The starting design is a 63-residue minibinder with three helices, set against a DUF4325 domain-containing protein from Methanospirillum.

Target sequence: MNIKVITLTGEHCISVDDGQKIFDLVHPLLEKGEDVTLDFTDIHICASPFFNTAIGQLLRDIPIEQLQGHLKFVNLSPYGNQVAKKVISNAKEYYTNPNLQKAIDDTLLGIAESA

Starting binder sequence: SMTAFERFKKILDNPNVSFTKEQVLKIAKEFLKELKKSDSEQAKADMPAIVRYTYKYLRFFPD

Structure prediction before any mutation:
Amino acid sequence: MNIKVITLTGEHCISVDDGQKIFDLVHPLLEKGEDVTLDFTDIHICASPFFNTAIGQLLRDIPIEQLQGHLKFVNLSPYGNQVAKKVISNAKEYYTNPNLQKAIDDTLLGIAESA
Amino acid sequence: SMTAFERFKKILDNPNVSFTKEQVLKIAKEFLKELKKSDSEQAKADMPAIVRYTYKYLRFFPD
């Protein structure tokens, strides 16, 4: 399936909420074993919070080998590709390292107590 | 008419600013500190929303 990202996000791929829109569409397709292409034509700005939510979150349920085989990005800027690769690497480490996962979760989910 | 959570998202979702992890945490903690002073039902709803948004924002942050 080919998804034109700008139709869901507008011209900026920066927010958690826009990342969630992409995740909600892509996750069930990949779970069924379908091929998904994300088309970033006309996207001007990319940032890690978008990729954390849209892509990094997929590694919770979908093995990286399945992602690499079925999920493709096209027309993504060199910077956007660099960010996406780093997010995927960090998400893989997060989901495969329980001590790291606990440390990150305890810190971030506990910020109201330290505020 | 914007909630505290909506204002928080508007600040973070600025296409002209790249925030560091430390800056995001500082902004989130400032919002949470102010919300703790309020007894309103909206403030009670906004606090966990800000926590969850910050979590999703930062948990795979490259640094």
């Amino acid at each position: 399936m080919n998804i034109k990202v700008i139709t869901l996000t507008g011209e900026h791929c920066i927010s958690v909420d826009d990342g969630q829109k992409i995740f909600d569409l892509v996750h069930p397709l990949l779970e069924k074993g379908e091929d998904v292409t994300l088309d970033f034509t006309d996207i001007h700005i990319c940032a890690s919070p978008f990729f954390n939510t849209a892509i990094g979150q997929l590694l919770r349920d979908i093995p990286i080998e399945q992602l690499q085989g079925h999920l493709k990005f096209v027309n993504l800027s060199p910077y956007g590709n660099q960010v996406a690769k780093k997010v995927i690497s960090n998400a893989k480490e997060y989901y495969t390292n329980p001590n790291l996962q606990k440390a990150i979760d305890d810190t971030l989910l506990g910020i109201a107590e330290s505020a | 008419s914007m909630t505290a959570f909506e204002r928080f998202k508007k600040i973070l979702d600025n296409p002209n600013v790249s925030f560091t992890k430390e800056q995001v945490l500082k902004i989130a903690k400032e919002f949470l500190k102010e919300l703790k002073k309020s007894d309103s039902e909206q403030a009670k709803a906004d606090m966990p929303a800000i926590v969850r948004y910050t979590y999703k924002y930062l948990r795979f942050f490259p640094d």

The binder's third helix runs through the middle of the interface, reaching target Val16 on one side and target Leu108, Leu109 and Ile111 on the other. The loop after it lies against target residues that include Asn90 and Tyr94. Helix 1 and its adjoining loop meet the target between His12 and Asp17, while helix 2 covers the target's C-terminal end. All structures and effects described here are computed, and none is measured. Each variant alters the baseline, meaning the best binder so far.

The first variant is p.Arg52Gln/p.Tyr55Lys, in helix 3. Binder Arg52 has no lasting target contact, whereas Tyr55 hydrogen-bonds to target Tyr94 and Asp105 and lies against Asp105, Leu108 and Leu109. The result is likely a far poorer binder than the baseline. No reliable bound arrangement emerges. Losing an aromatic ring beside two leucines is a plausible cause, although the two changes cannot be separated.

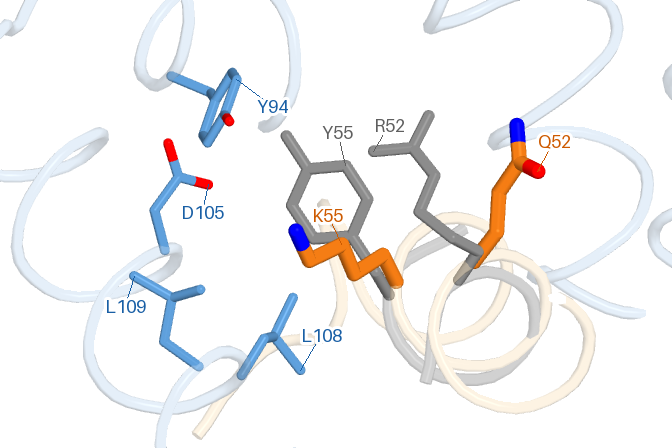
The p.Arg52Gln/p.Tyr55Lys changes near target Tyr94, Asp105, Leu108 and Leu109, with old side chains in gray, new ones in orange and target residues in blue. The close-ups each come from a single predicted structure, whose polar contacts are dashed; only those that persist from model to model count as bonds in the text.

The change p.Phe60Val alters the binder's C-terminal loop, where Phe60 nestles among target Asn52, Gly56, Asn90, Ala91, Tyr94 and Tyr95, its backbone hydrogen-bonded to Asn90. This variant's predicted affinity falls sharply. Its position on the target becomes uncertain, probably because a short, branched valine cannot fill the space the ring occupies.

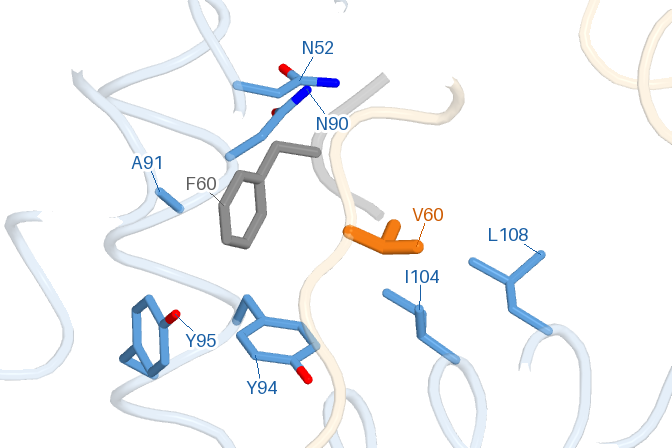
The p.Phe60Val variant laid onto the baseline pose, with target Asn52, Asn90, Ala91, Tyr94 and Tyr95.

In helix 3, p.Tyr53Glu replaces a tyrosine that rests on target Val16 and hydrogen-bonds to its backbone. With this change, modelled binding weakens greatly. No dependable complex is found. Glutamate presumably offers the nonpolar valine too little surface and is costly to withdraw from water.

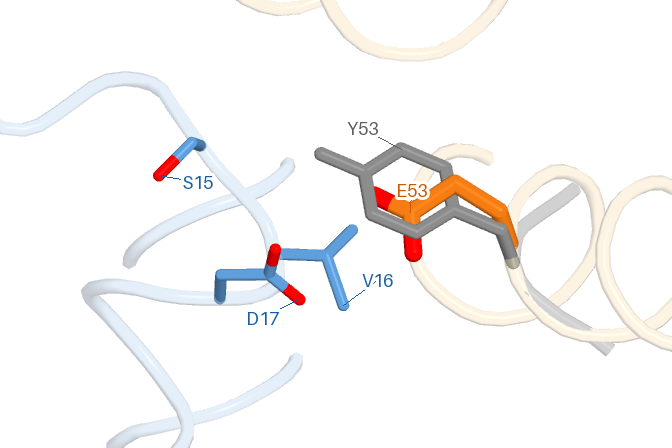
The p.Tyr53Glu variant laid onto the baseline pose, beside target Ser15, Val16 and Asp17.

In helix 2, p.Lys29Arg exchanges one positive side chain for another where the binder touches target Ile111 and Ala115. The variant is likely on par with the baseline and is not adopted. Arginine keeps only the Ala115 contact, which suggests that the lysine's contact with Ile111 contributes little.

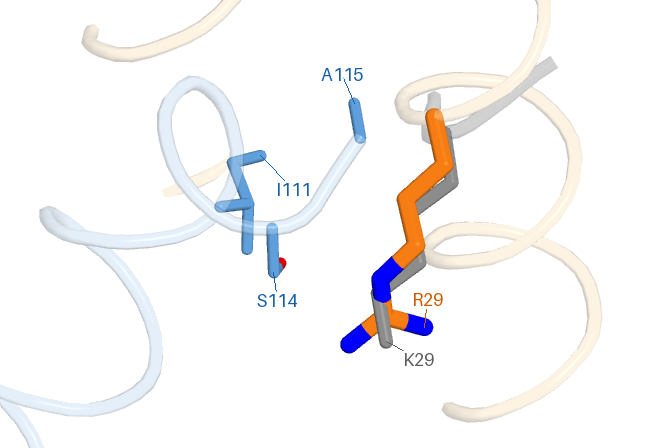
The p.Lys29Arg change beside target Ile111, Ser114 and Ala115.

The change p.Lys56Glu reverses the charge of a helix 3 residue that leans on target Val16. Predicted affinity increases, and this variant becomes the baseline. Binder Glu56 still touches Val16, adds target Thr53 and hydrogen-bonds through its backbone to target Asn52. Nearby, binder Arg59 now reaches target Tyr94. The glutamate forms no salt bridge with the target, so the gain may reflect better seating of the helix end more than direct charge attraction.

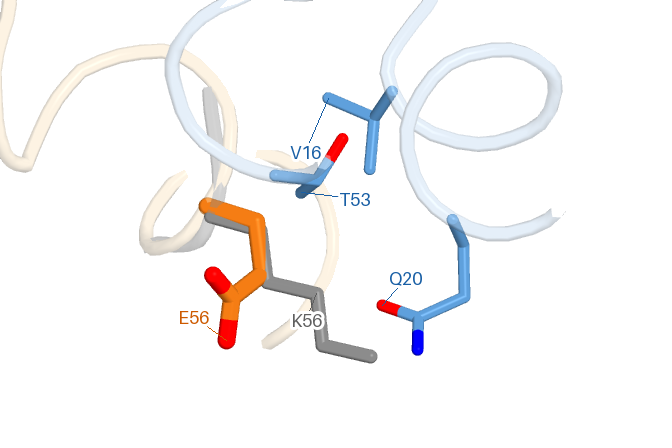
The p.Lys56Glu change with target Val16, Gln20 and Thr53.

With Glu56 in place, p.Phe60Ser puts a small polar residue in the C-terminal loop. The baseline's phenylalanine touches target Asn52, Gly56, Val87, Asn90, Ala91, Tyr94 and Tyr95. With serine, binding is expected to weaken severely. The binder has no well-defined placement, as with valine, pointing to a need for a large hydrophobic group here.

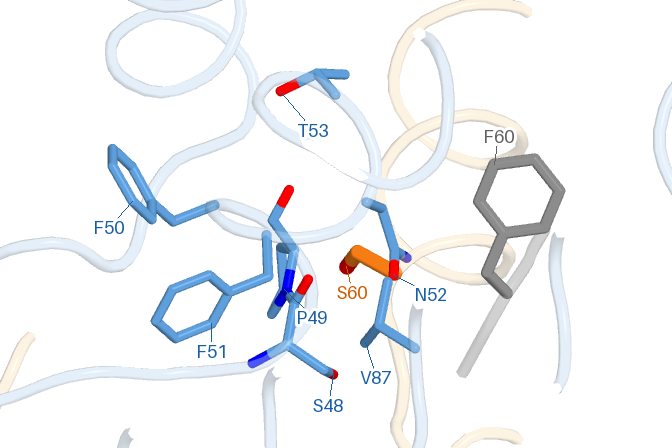
The p.Phe60Ser variant superimposed on the baseline pose, with target Ser48 through Thr53 and Val87.

The change p.Tyr53Asp substitutes a short acid for the ring that covers target Val16 and bonds to its backbone. This is likely a much poorer binder than the baseline. It cannot be placed reliably. Like glutamate, aspartate lacks both a broad nonpolar face and a side-chain hydrogen-bond donor, which may explain their shared outcome.

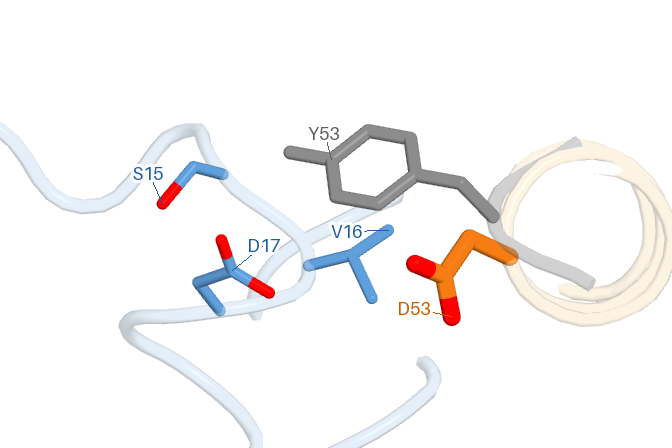
The p.Tyr53Asp variant superimposed on the baseline pose, near target Ser15, Val16 and Asp17.

In p.Tyr55Glu, an acid replaces the helix 3 tyrosine that bonds to target Tyr94 and Asp105 and covers Leu108 and Leu109. The variant's computed affinity drops steeply. No convincing bound structure remains. A carboxylate would be expected to repel target Asp105 and to suit the two leucines poorly.

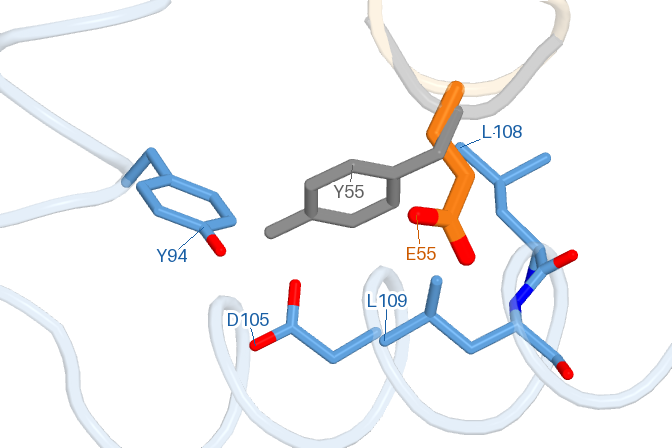
The p.Tyr55Glu variant laid onto the baseline pose, with target Tyr94, Asp105, Leu108 and Leu109.

The change p.Pro15Ala lies in the loop after helix 1, where the proline contacts target His12 and Ile14. With alanine, predicted binding weakens. Only the His12 contact survives at this position. Farther away, binder Lys29 and Leu32 both lose target Ala115, and binder Glu56 loses its backbone hydrogen bond to target Asn52. Proline restricts backbone motion, so it may help position the whole binder as well as supplying local packing.

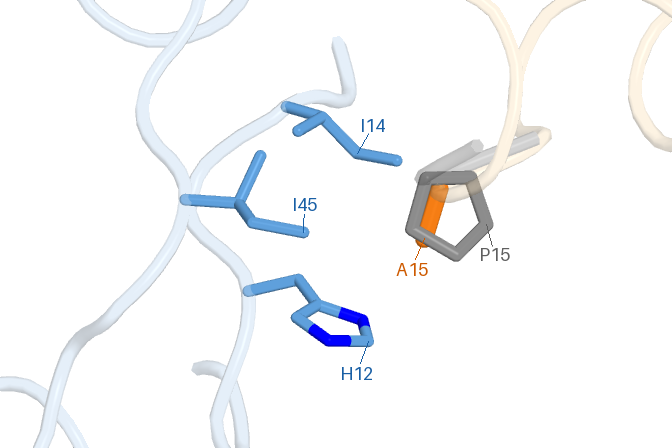
The p.Pro15Ala change beside target His12, Ile14 and Ile45.

The change p.Tyr55Arg brings a positive charge to the site where the binder's tyrosine meets target Tyr94, Asp105, Leu108 and Leu109. The variant is likely a far poorer binder than the baseline. Although arginine could in principle pair with Asp105, no trustworthy complex results. Both charges fare badly here, suggesting that uncharged packing against the leucines matters more than a possible salt bridge.

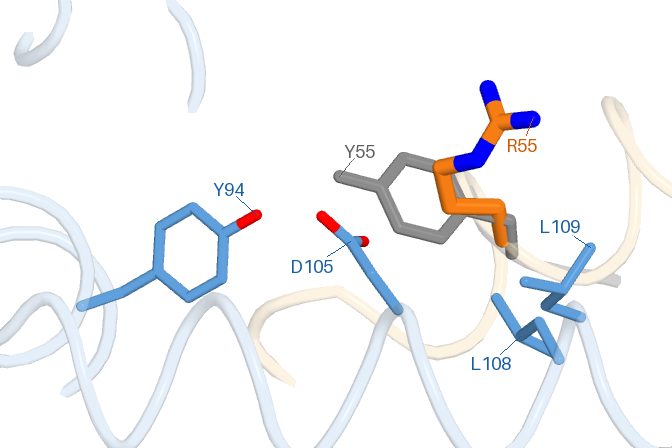
The p.Tyr55Arg change among target Tyr94, Asp105, Leu108 and Leu109.

The variant p.Lys36Met/p.Glu56Leu makes two charged residues nonpolar. Binder Lys36, in helix 2, hydrogen-bonds to the backbone of target Ala112 and Ala115, while Glu56 contacts target Val16, Thr53 and Asn52. Predicted affinity decreases greatly. The binding arrangement is no longer clear. Methionine cannot donate lysine's hydrogen bonds, and leucine may sit badly in a partly polar setting, but either change or both could be responsible.

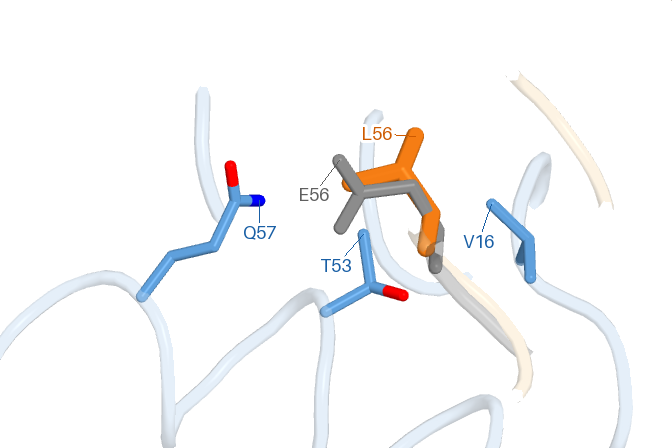
The p.Glu56Leu change with target Val16, Thr53 and Gln57.

The variant p.Leu32Ile/p.Phe61Ser alters helix 2 and the C-terminal loop. Binder Leu32 sits against target Ile111, Ala112 and Ala115, and Phe61 engages target Asn90 only through a backbone hydrogen bond. With this pair, predicted binding improves greatly, and both changes join Glu56 in the baseline. Ile32 and Ser61 keep their predecessors' contacts, and binder Val51 regains a contact with target Ile111 seen in the starting design. These modest differences do not explain so large a gain. Isoleucine may fit better, or the loop may benefit from shedding a ring with no target partner, but neither change is tested alone.

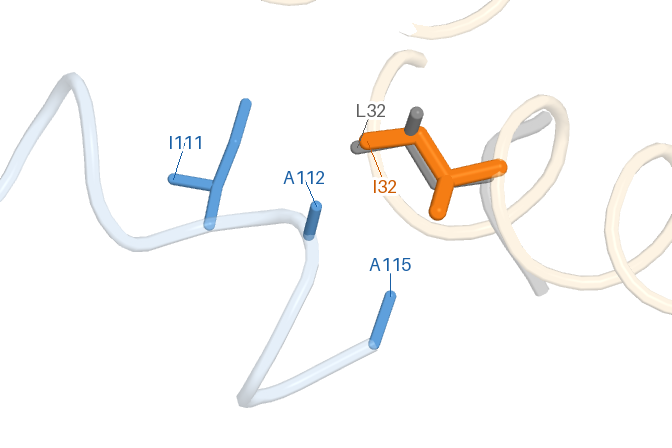
The p.Leu32Ile change against target Ile111, Ala112 and Ala115.

The change p.Tyr53Phe removes only the hydroxyl from the binder residue that touches target Val16 and bonds to its backbone. The result is likely a poorer binder than the new baseline. The ring still rests on Val16, but the hydrogen bond is gone. Binder Arg59 also loses target Tyr94, while Ser61 gains a hydrogen bond to target Asn52. The penalty is milder than with either acid, suggesting that ring and hydroxyl both contribute.

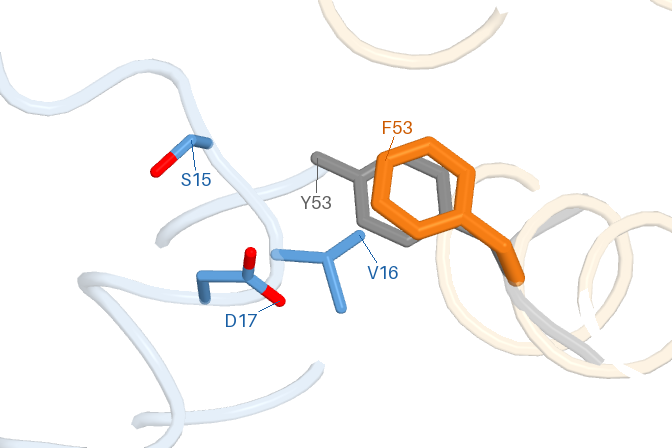
The p.Tyr53Phe change beside target Ser15, Val16 and Asp17.

Both changes in p.Val51Ile/p.Tyr53Ser fall in helix 3, where Val51 touches target Leu109 and Ile111 and Tyr53 engages target Val16. This variant's modelled affinity is much lower. It finds no settled position on the target. Serine has a hydroxyl but probably lacks the reach and surface to stand in for tyrosine, though crowding by the larger isoleucine cannot be excluded.

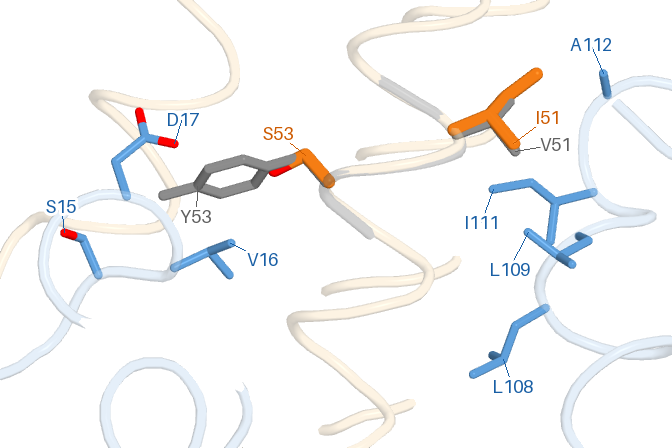
The p.Val51Ile/p.Tyr53Ser variant laid onto the baseline pose, with target residues including Val16, Leu109 and Ile111.

The change p.Lys29Arg returns, now alongside Ile32, Glu56 and Ser61, with the baseline's lysine still touching target Ile111 and Ala115. With arginine, predicted binding holds steady, and the baseline keeps lysine. Again only the Ala115 contact remains, so this position appears to accept either long, positive side chain in both backgrounds.

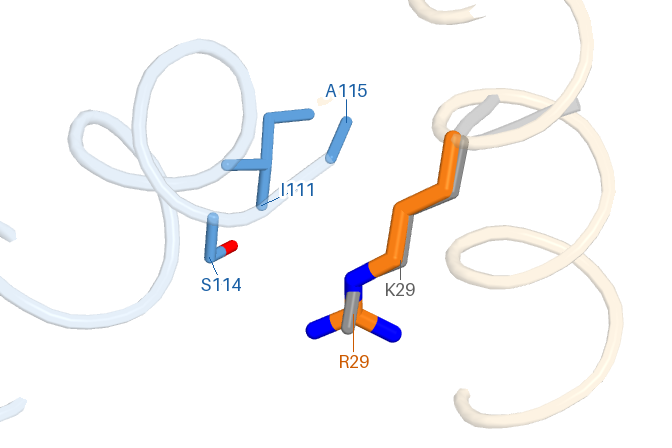
The p.Lys29Arg change near target Ile111, Ser114 and Ala115.

The variant p.Asp13Asn/p.Tyr55Met alters helices 1 and 3. Binder Asp13 touches target Ser15, and Tyr55 bonds to target Tyr94 and Asp105 while covering Leu108 and Leu109. This is likely a poorer binder than the baseline. Asn13 keeps the Ser15 contact, and Met55 keeps the tyrosine's packing without its hydrogen bonds. Binder Arg59 takes up those partners, with a hydrogen bond to Tyr94 and a salt bridge to Asp105. However, binder Lys29 loses target Ala115, Val51 loses target Leu109, and Tyr53 loses its bond to the target Val16 backbone. Methionine's nonpolar surface may be why the complex persists where charged replacements disrupt it, but the decline cannot be assigned to one change.

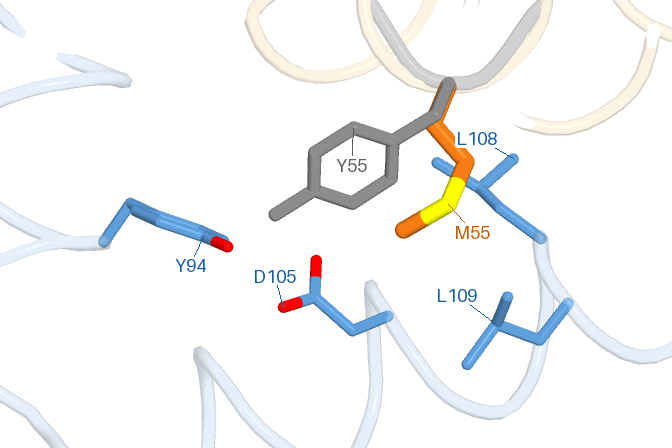
The p.Tyr55Met change with target Tyr94, Asp105, Leu108 and Leu109.

In p.Tyr53Leu/p.Ser61Gly, leucine replaces the tyrosine on target Val16, and glycine replaces the loop serine whose backbone bonds to target Asn90. The variant's expected affinity falls markedly. No credible bound arrangement is obtained. Leucine has neither a flat ring nor a hydroxyl, and glycine may loosen the loop, so both could contribute.

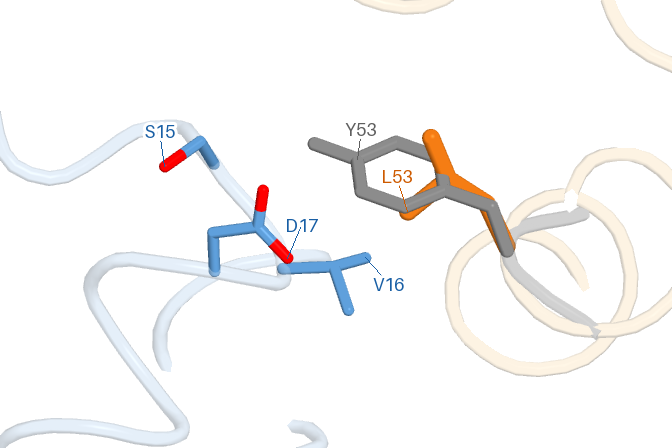
The p.Tyr53Leu change, with the variant laid onto the baseline pose, near target Ser15, Val16 and Asp17.

The best design overall is p.Leu32Ile/p.Lys56Glu/p.Phe61Ser. It is predicted to bind far better than the starting design, and its interface is modelled with confidence.

Final binder sequence: SMTAFERFKKILDNPNVSFTKEQVLKIAKEFIKELKKSDSEQAKADMPAIVRYTYEYLRFSPD

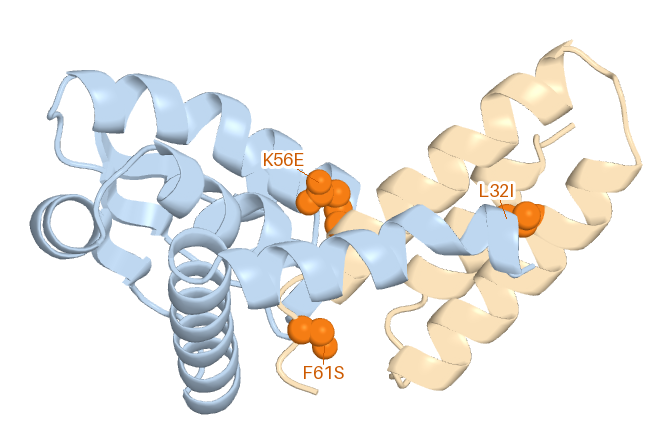
The whole final complex, with the target in pale blue, the binder in pale orange and side chains that differ from the start as orange spheres.

For this target, the predictions favor a binder anchored by three aromatic residues. Phe60 supplies a large hydrophobic ring near target Ala91, Tyr94 and Tyr95. Tyr53 offers both packing and a hydrogen bond to target Val16, and Tyr55 covers target Leu108 and Leu109 while bonding to Tyr94 and Asp105.

Around these anchors, the predictions favor proline at binder position 15, glutamate over lysine at 56, and Ile32 together with Ser61, while position 29 accepts lysine or arginine. They disfavor small side chains at 60, acids or loss of the hydroxyl at 53, and either charge at 55. On the less direct evidence of a paired change, they also argue against making positions 36 and 56 nonpolar together.